The starting design was a nanobody set against a DUF5655 domain-containing protein from Acidobacteriota.

The target's sequence was: MKRARPKLHKISEEMKAWSVALADEVASWPQVKFRPMFGFLGAYRANKIFAALPRTRTMDPPNSVAFKLPMENKRLRAKAQSDKRIHFADMARASWLTFVMHSDADVNPALEWLGRAYEAAASQKKK

The nanobody began as: EVKLVESGGGLVQPGGSLRLSCAASGSDFDFVEMGWYRQTPGKQRDLVADIELGGSTNYGDSVKGRFTISRDNTKNTVYLQMNSLKPEDTAVYYCYGVASNFKAYWGQGTQVTVSS

Folding the sequences together gives this model.
């Protein structure tokens, strides 16, 4: 019996360009490594994944990047709720959030969120 | 439609062990992350453990060292080995998964009761 795989839609040229721009900047951050994961590039700080960038396939919603914010960081999660670029629906109860790209002007705001996820990956210590 | 089905919950004495399983039913999806949250009455869901496709794991502070998460990527199945169980571990345990399009799915939950 053949296993069914989910249908992953091909990335647009525009989203591909945005992913490259984001990956180029994120690659300069300390301890960052990338690993392929399906049609995406997983961004890791040390051994903790903090983001996924589309490379050949798109996310749902399309033209999105994904990042992790800890559920316990209520301040950052509240900030995410106020950003209309962040798709909060099915992932509201999980660590992953998505940022939807609409234009080149979204590159810097997306990098700010990726930076917050990157910093959160380092702060897994209890207080 | 994809459904996550938990199994392995039940009643156990303090100090005991349980192994939870969660598998996708309906079709085989590739999942970028799978994991477990738990909830006690009147409280928010807390992270128990998650594991992403490349093997990176997270654990909640109260379970670190006692619980171990693992996954079988060929079956889209996640396991939670729970050792040294305490009454404070009593909760409904929810499986969740983030599919390869970054859409989240949740199980219906399985009760774990640790009673002296």
């Amino acid at each position: 019996m053949k296993r069914a795989r989910p249908k992953l839609h091909k990335i647009s040229e525009e989203m591909k360009a945005w992913s490259v721009a984001l990956a180029d900047e994120v690659a300069s951050w300390p301890q960052v490594k990338f690993r392929p994961m399906f049609g995406f590039l997983g961004a890791y700080r040390a051994n903790k994944i903090f983001a996924a960038l589309p490379r050949t396939r798109t996310m749902d919603p399309p033209n999105s990047v994904a990042f992790k914010l800890p559920m316990e960081n209520k301040r950052l999660r509240a900030k995410a709720q106020s950003d209309k670029r962040i798709h909060f629906a099915d992932m509201a109860r999980a660590s992953w959030l998505t940022f939807v790209m609409h234009s080149d002007a979204d590159v810097n705001p997306a990098l700010e969120w990726l930076g917050r996820a990157y910093e959160a990956a380092a702060s897994q210590k209890k207080k | 439609e994809v459904k996550l089905v938990e199994s392995g919950g039940g009643l156990v004495q303090p100090g005991g062990s349980l192994r939870l399983s969660c598998a996708a039913s309906g079709s085989d999806f590739d999942f970028v992350e799978m994991g477990w949250y738990r909830q006690t009455p009147g409280k928010q869901r807390d992270l128990v453990a998650d594991i992403e496709l490349g093997g990176s794991t997270n654990y909640g502070d109260s379970v670190k060292g006692r619980f171990t998460i693992s996954r079988d990527n060929t079956k889209n199945t996640v396991y939670l080995q729970m050792n040294s169980l305490k009454p404070e571990d009593t909760a409904v345990y929810y499986c969740y998964g983030v599919a390869s399009n970054f859409k989240a799915y949740w199980g219906q939950g399985t009760q774990v009761t640790v009673s002296s």

Residues are numbered sequentially along each chain, without an antibody numbering scheme. The binder's CDR1 lay across the target's F38 and reached its N-terminal stretch, CDR2 sat by the target's Y44 and K48, and CDR3 rested among hydrophobic side chains around the target's W96. Every structure and every effect on binding came from a prediction model, and none was measured.

The first variant changed D to T at position 28 and F to Y at position 31, both in CDR1. Binding was expected to stay about level with the start. T28 still lay against the target's R3 but gave up the aspartate's salt bridge, while neither ring at position 31 held a steady contact. That salt bridge therefore seemed dispensable.

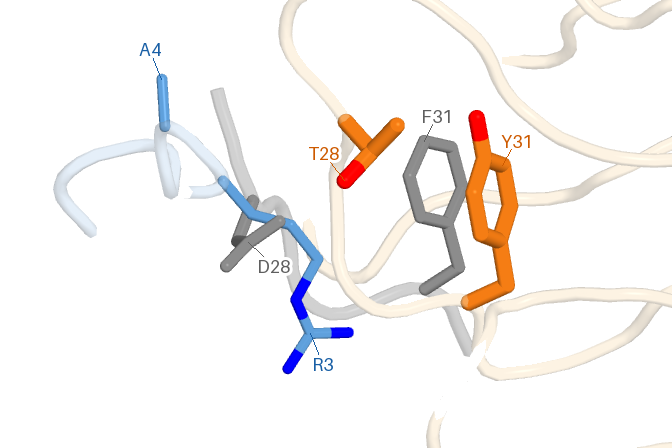
D to T at 28 and F to Y at 31 near the target's R3 and A4, with old side chains gray, new ones orange and target residues blue. These views use one predicted model apiece and draw its polar contacts as dashes; the text follows the consensus of the predictions, so the two can differ.

With D to N at position 30 and L to T at position 53 applied, predicted binding was roughly maintained. N30 touched the target's F38 as the aspartate had. The shorter T53 let go of that ring, while the binder's S56 gained a hydrogen bond to the target's K48, possibly offsetting the loss.

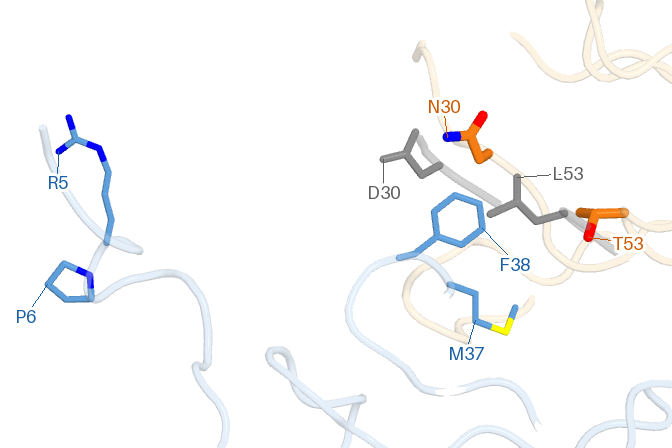
D to N at 30 and L to T at 53, with the target's R5, P6, M37 and F38.

The binder was then altered by F to Y at position 102, in CDR3, and its modelled grip loosened. The phenylalanine had nestled among the target's F40, A52, M59, A66 and W96. Tyrosine lost F40, and although it gained a backbone hydrogen bond to the target's R93, the binder shifted and its D50 lost a salt bridge to the target's K68. This greasy pocket probably had little room for a polar hydroxyl.

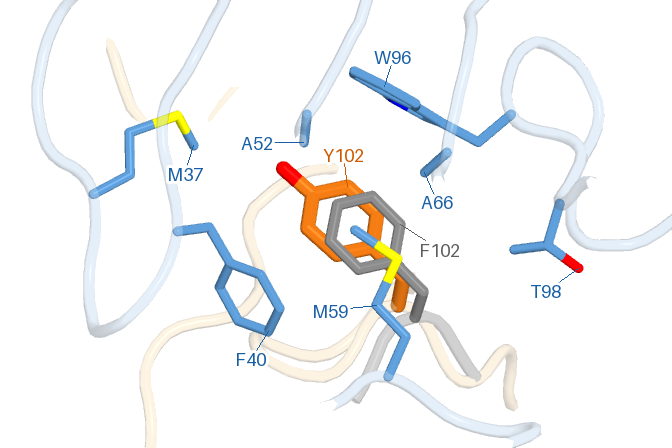
F to Y at 102, with the target's M37, F40, A52, M59, A66, W96 and T98.

The binder bearing F to L at position 29 and E to T at position 52 was predicted to engage less tightly than the starting design. L29 preserved the contact with the target's P6. In CDR2, however, E52 had hydrogen-bonded to the target's Y44 and leaned on its I49, whereas threonine only grazed I49 and K68. That made position 52 the likelier culprit, though it was not changed alone.

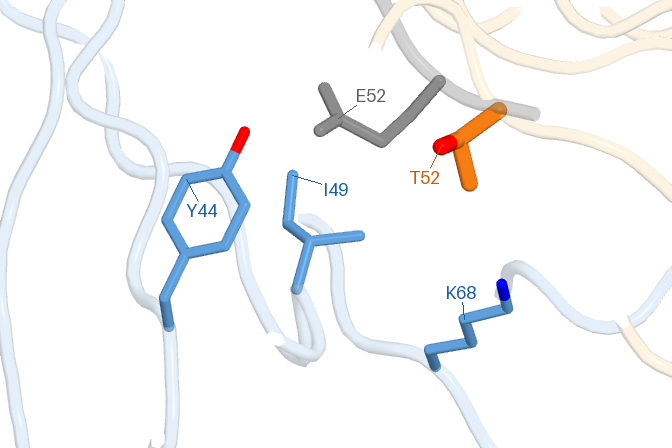
E to T at 52, with the target's Y44, I49 and K68.

Following E to D at position 52 and V to D at position 98, the computed complex was far less stable. The model could not place the binder reliably, so there were no new contacts to read. V98 had sat at the edge of the target's M91 and W96, where a charge might be costly, but a shorter acid at position 52 could also have mattered.

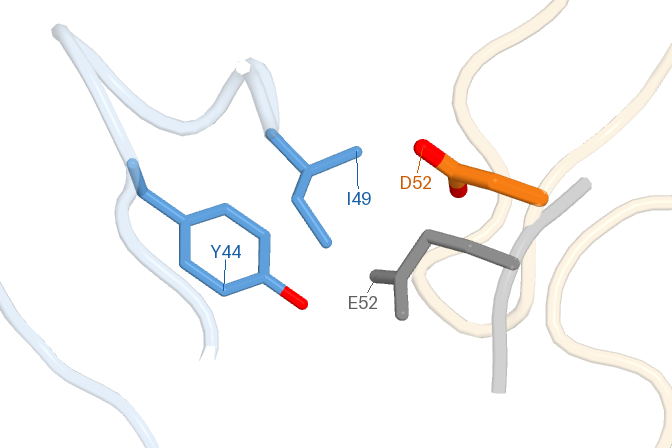
E to D at 52, with the target's Y44 and I49.

Once N to D at position 58 was introduced, binding was expected to remain close to that of the start. A hydrogen bond to the target's K48 became a salt bridge, and D58 also met the target's Q124. Charge pairs exposed to water often gain little over hydrogen bonds, which may explain the result.

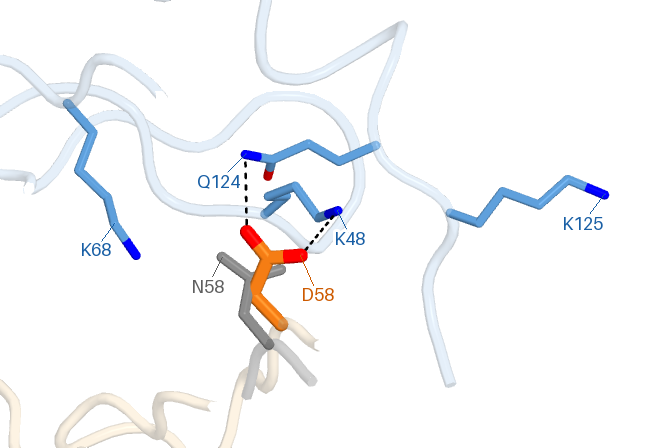
N to D at 58, with the target's K48, K68, Q124 and K125.

With E to D at position 52, L to Y at 53, S to G at 56 and N to Q at 101 applied together, predicted binding was enhanced, and this became the best design so far. D52 kept the glutamate's contacts with the target's Y44 and I49, and Y53 met its F38, perhaps favorably as ring against ring. G56 gave up a hydrogen bond to the target's N47 backbone, while Q101 traded a backbone bond with the target's D60 for contact with its L8. No single substitution could take the credit. Still, aspartate was evidently acceptable at position 52, which cast suspicion for the earlier collapse on D98.

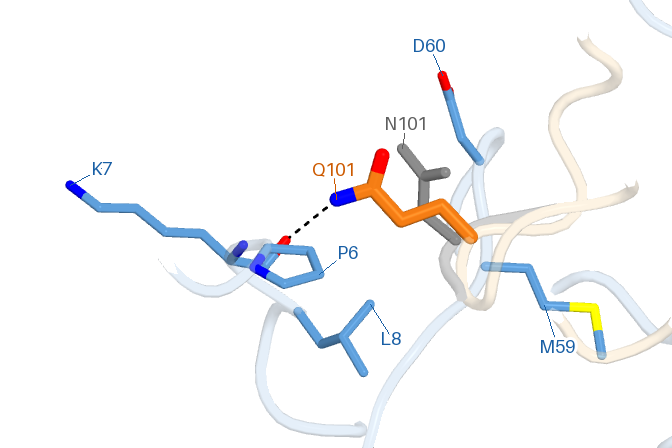
N to Q at 101, with the target's P6, K7, L8, M59 and D60.

That new design was altered by D to N at position 30, F to Y at 31, E to D at 33 and G to N at 54. Its predicted grip loosened sharply, and no trustworthy placement emerged. The first two substitutions had been tolerated in earlier variants, pointing toward the others. E33 had formed a salt bridge with the target's K68 and a hydrogen bond with its W96, which aspartate might be too short to reach. Asparagine might also have crowded the spot beside the target's Y44 where G54 had sat.

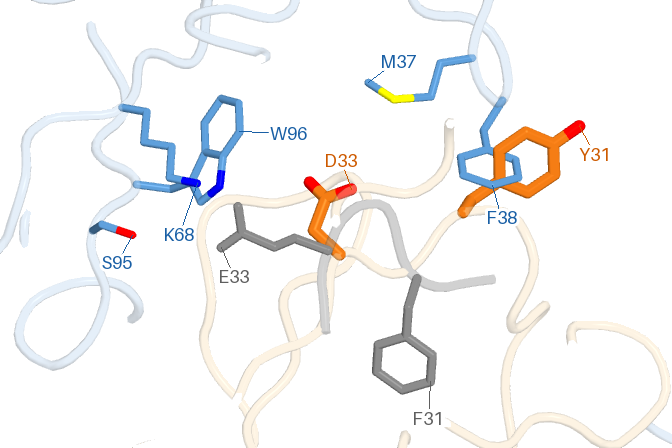
E to D at 33 and F to Y at 31, laid onto the earlier design's pose, with the target's M37, F38, K68, S95 and W96.

The binder bearing only D to G at position 52 was modelled as engaging less tightly than the best design so far. With no side chain, it lost the hydrogen bond to the target's Y44 and the contact with its I49, suggesting that the acid had been doing useful work.

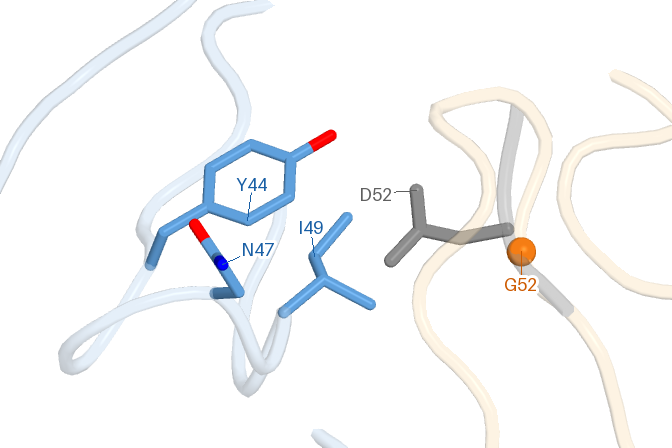
D to G at 52, with the target's Y44, N47 and I49.

Following D to Y at position 52, the predicted complex was much less stable. The ring touched the target's Y44 but neither hydrogen-bonded to it nor met I49. Taken with threonine and glycine, this suggested that the site wanted a carboxylate to accept a hydrogen bond, and that bulk was no substitute.

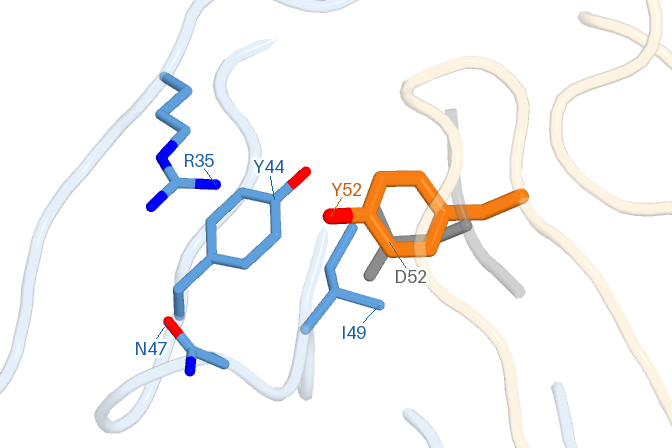
D to Y at 52, with the target's R35, Y44, N47 and I49.

Once D to E at position 28 and F to L at position 102 were introduced, binding was expected to fall well below the best design so far. E28 lost the target's R3, and L102 lost its F40 and A52. The binder moved, pulling its V32 and Y53 off the target's F38. Since the R3 salt bridge had seemed dispensable, an underfilled pocket was the more plausible cause.

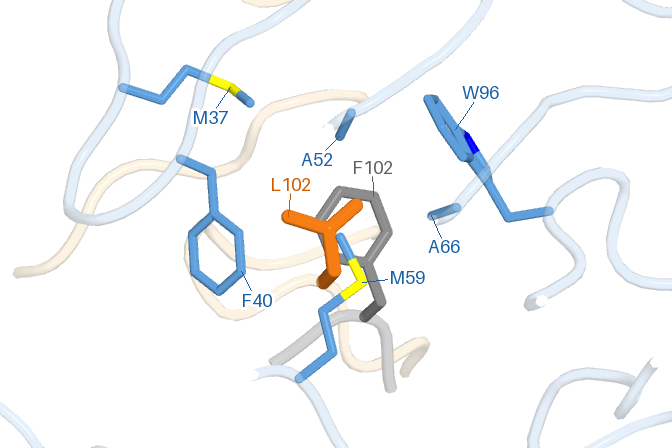
F to L at 102, with the target's M37, F40, A52, M59, A66 and W96.

With S to D at position 100 applied, modelled binding was enhanced, and this CDR3 substitution was carried forward. Serine had rested against the target's F38, while aspartate merely brushed its R5 and P6. The binder resettled, and its D30 gained a salt bridge to the target's R57. An extra acid may have suited this arginine-rich neighborhood, though D100's own contacts did not explain the gain.

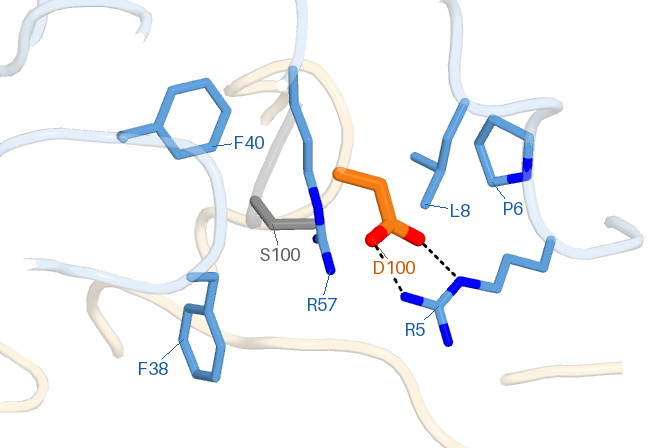
S to D at 100, with the target's R5, P6, L8, F38, F40 and R57.

The binder was next altered by T to L at position 57, and its predicted grip stayed much as it was, so threonine remained. A glancing contact with the target's K48 became a hydrogen bond through the binder's backbone, which implied little role for the side chain.

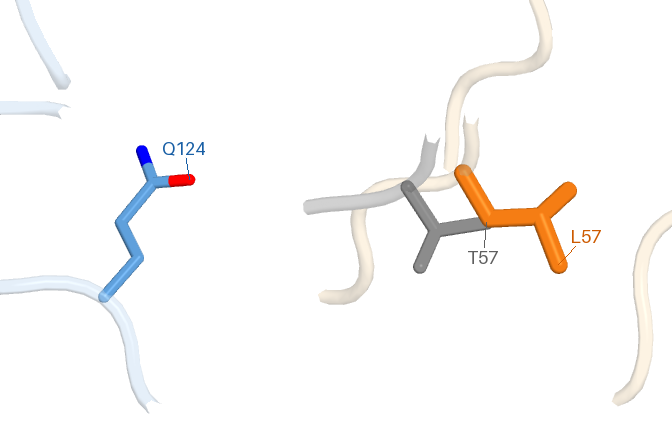
T to L at 57, with the target's Q124.

The binder bearing F to K at position 29 and A to P at position 104 was predicted to engage more tightly than the best design so far, and replaced it. K29 abandoned the target's P6. Where alanine had skimmed the target's M91, P104 sat against its A94. The binder shifted, losing the D30 salt bridge but bringing V32 onto the target's W96 and gaining hydrogen bonds from E33 to the target's S95 and from D52 to its I49 backbone. Proline may have stiffened CDR3 helpfully, but the two substitutions were never separated.

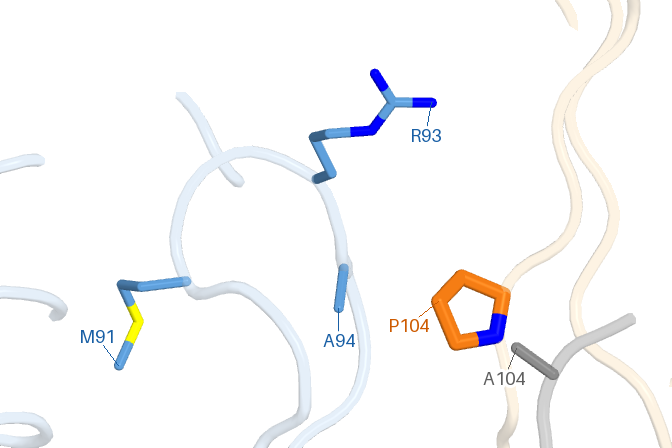
A to P at 104, with the target's M91, R93 and A94.

Following E to Y at position 33, the computed complex was far less stable. The glutamate had tied together the target's K68, S95 and W96. Tyrosine instead met the target's F40, R57 and T58, with the binder docked differently. A large neutral ring could not pair with the lysine's charge, which suggested that E33 had anchored the orientation.

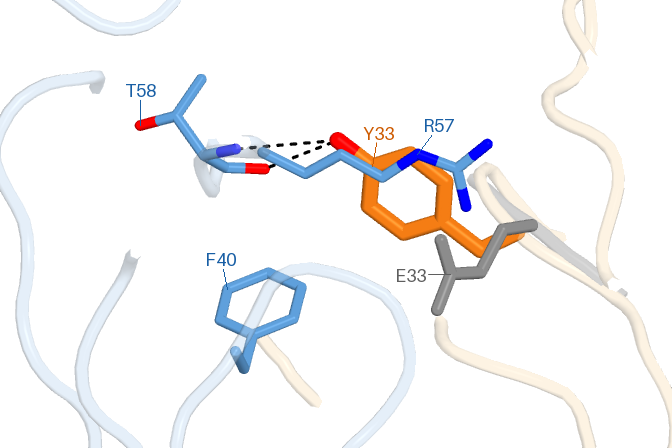
E to Y at 33, with the old binder laid onto the new pose and the target's F40, R57 and T58.

Once F to L at position 31, Y to R at 53, G to R at 56 and T to D at 57 were combined, binding was expected to drop steeply relative to the best design so far. L31 and D57 made no lasting contacts, and R53 kept only a faint hold on the target's F38. R56 pressed against the target's Y44 and N47 but also its positively charged R35, and the binder's D52 lost its bond to the target's I49 backbone. Charge repulsion plausibly contributed, although the blame could not be divided.

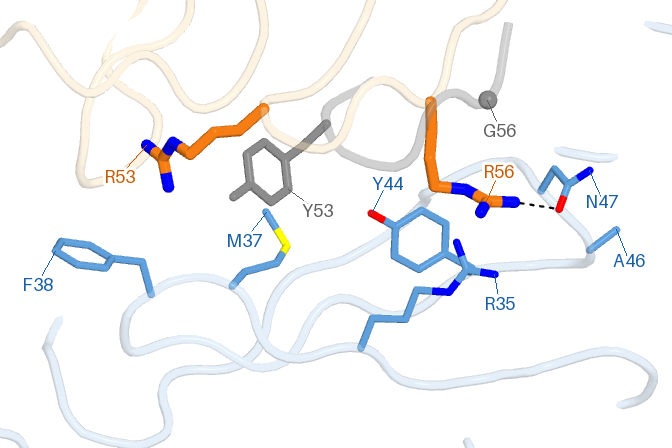
G to R at 56 and Y to R at 53, with the target's R35, M37, F38, Y44, A46 and N47.

The best design overall thus carried F to K at 29, E to D at 52, L to Y at 53, S to G at 56, S to D at 100, N to Q at 101 and A to P at 104. It was predicted to bind far better than the start, with a confidently modelled interface in which the binder's D100 now formed a salt bridge with the target's R57.

Its sequence was: EVKLVESGGGLVQPGGSLRLSCAASGSDKDFVEMGWYRQTPGKQRDLVADIDYGGGTNYGDSVKGRFTISRDNTKNTVYLQMNSLKPEDTAVYYCYGVADQFKPYWGQGTQVTVSS

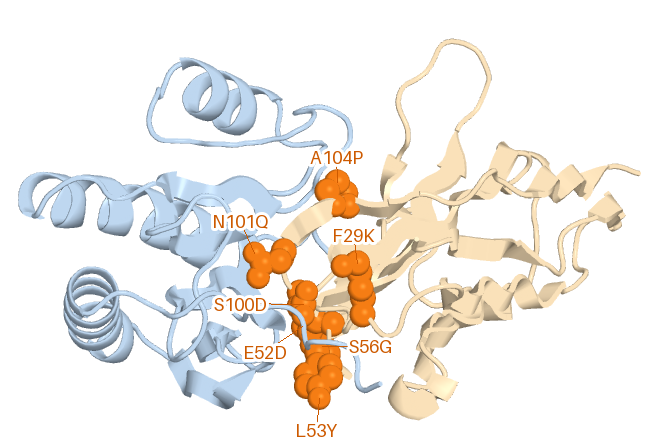
The whole final complex, with the target pale blue, the binder pale orange and side chains that differ from the start as orange spheres.

What the predictions favored against this target was a hydrophobic anchor surrounded by well-placed acids. The binder's position 102 wanted phenylalanine in the pocket lined by the target's F40, A52, M59, A66 and W96. Position 33 wanted glutamate, joining the binder's D50 at the target's K68. Position 52 wanted an acid beside the target's Y44 and I49, and position 100 did better with aspartate near the target's arginines. Tyrosine at 53 against the target's F38 and proline at 104 against its A94 belonged to improved designs, though neither was tested alone. The predictions argued against tyrosine at 33 or 102 and against glycine or tyrosine at 52. Less certainly, because they came with other substitutions, they also discouraged leucine at 102, aspartate at 33 or 98, and arginine facing the target's R35.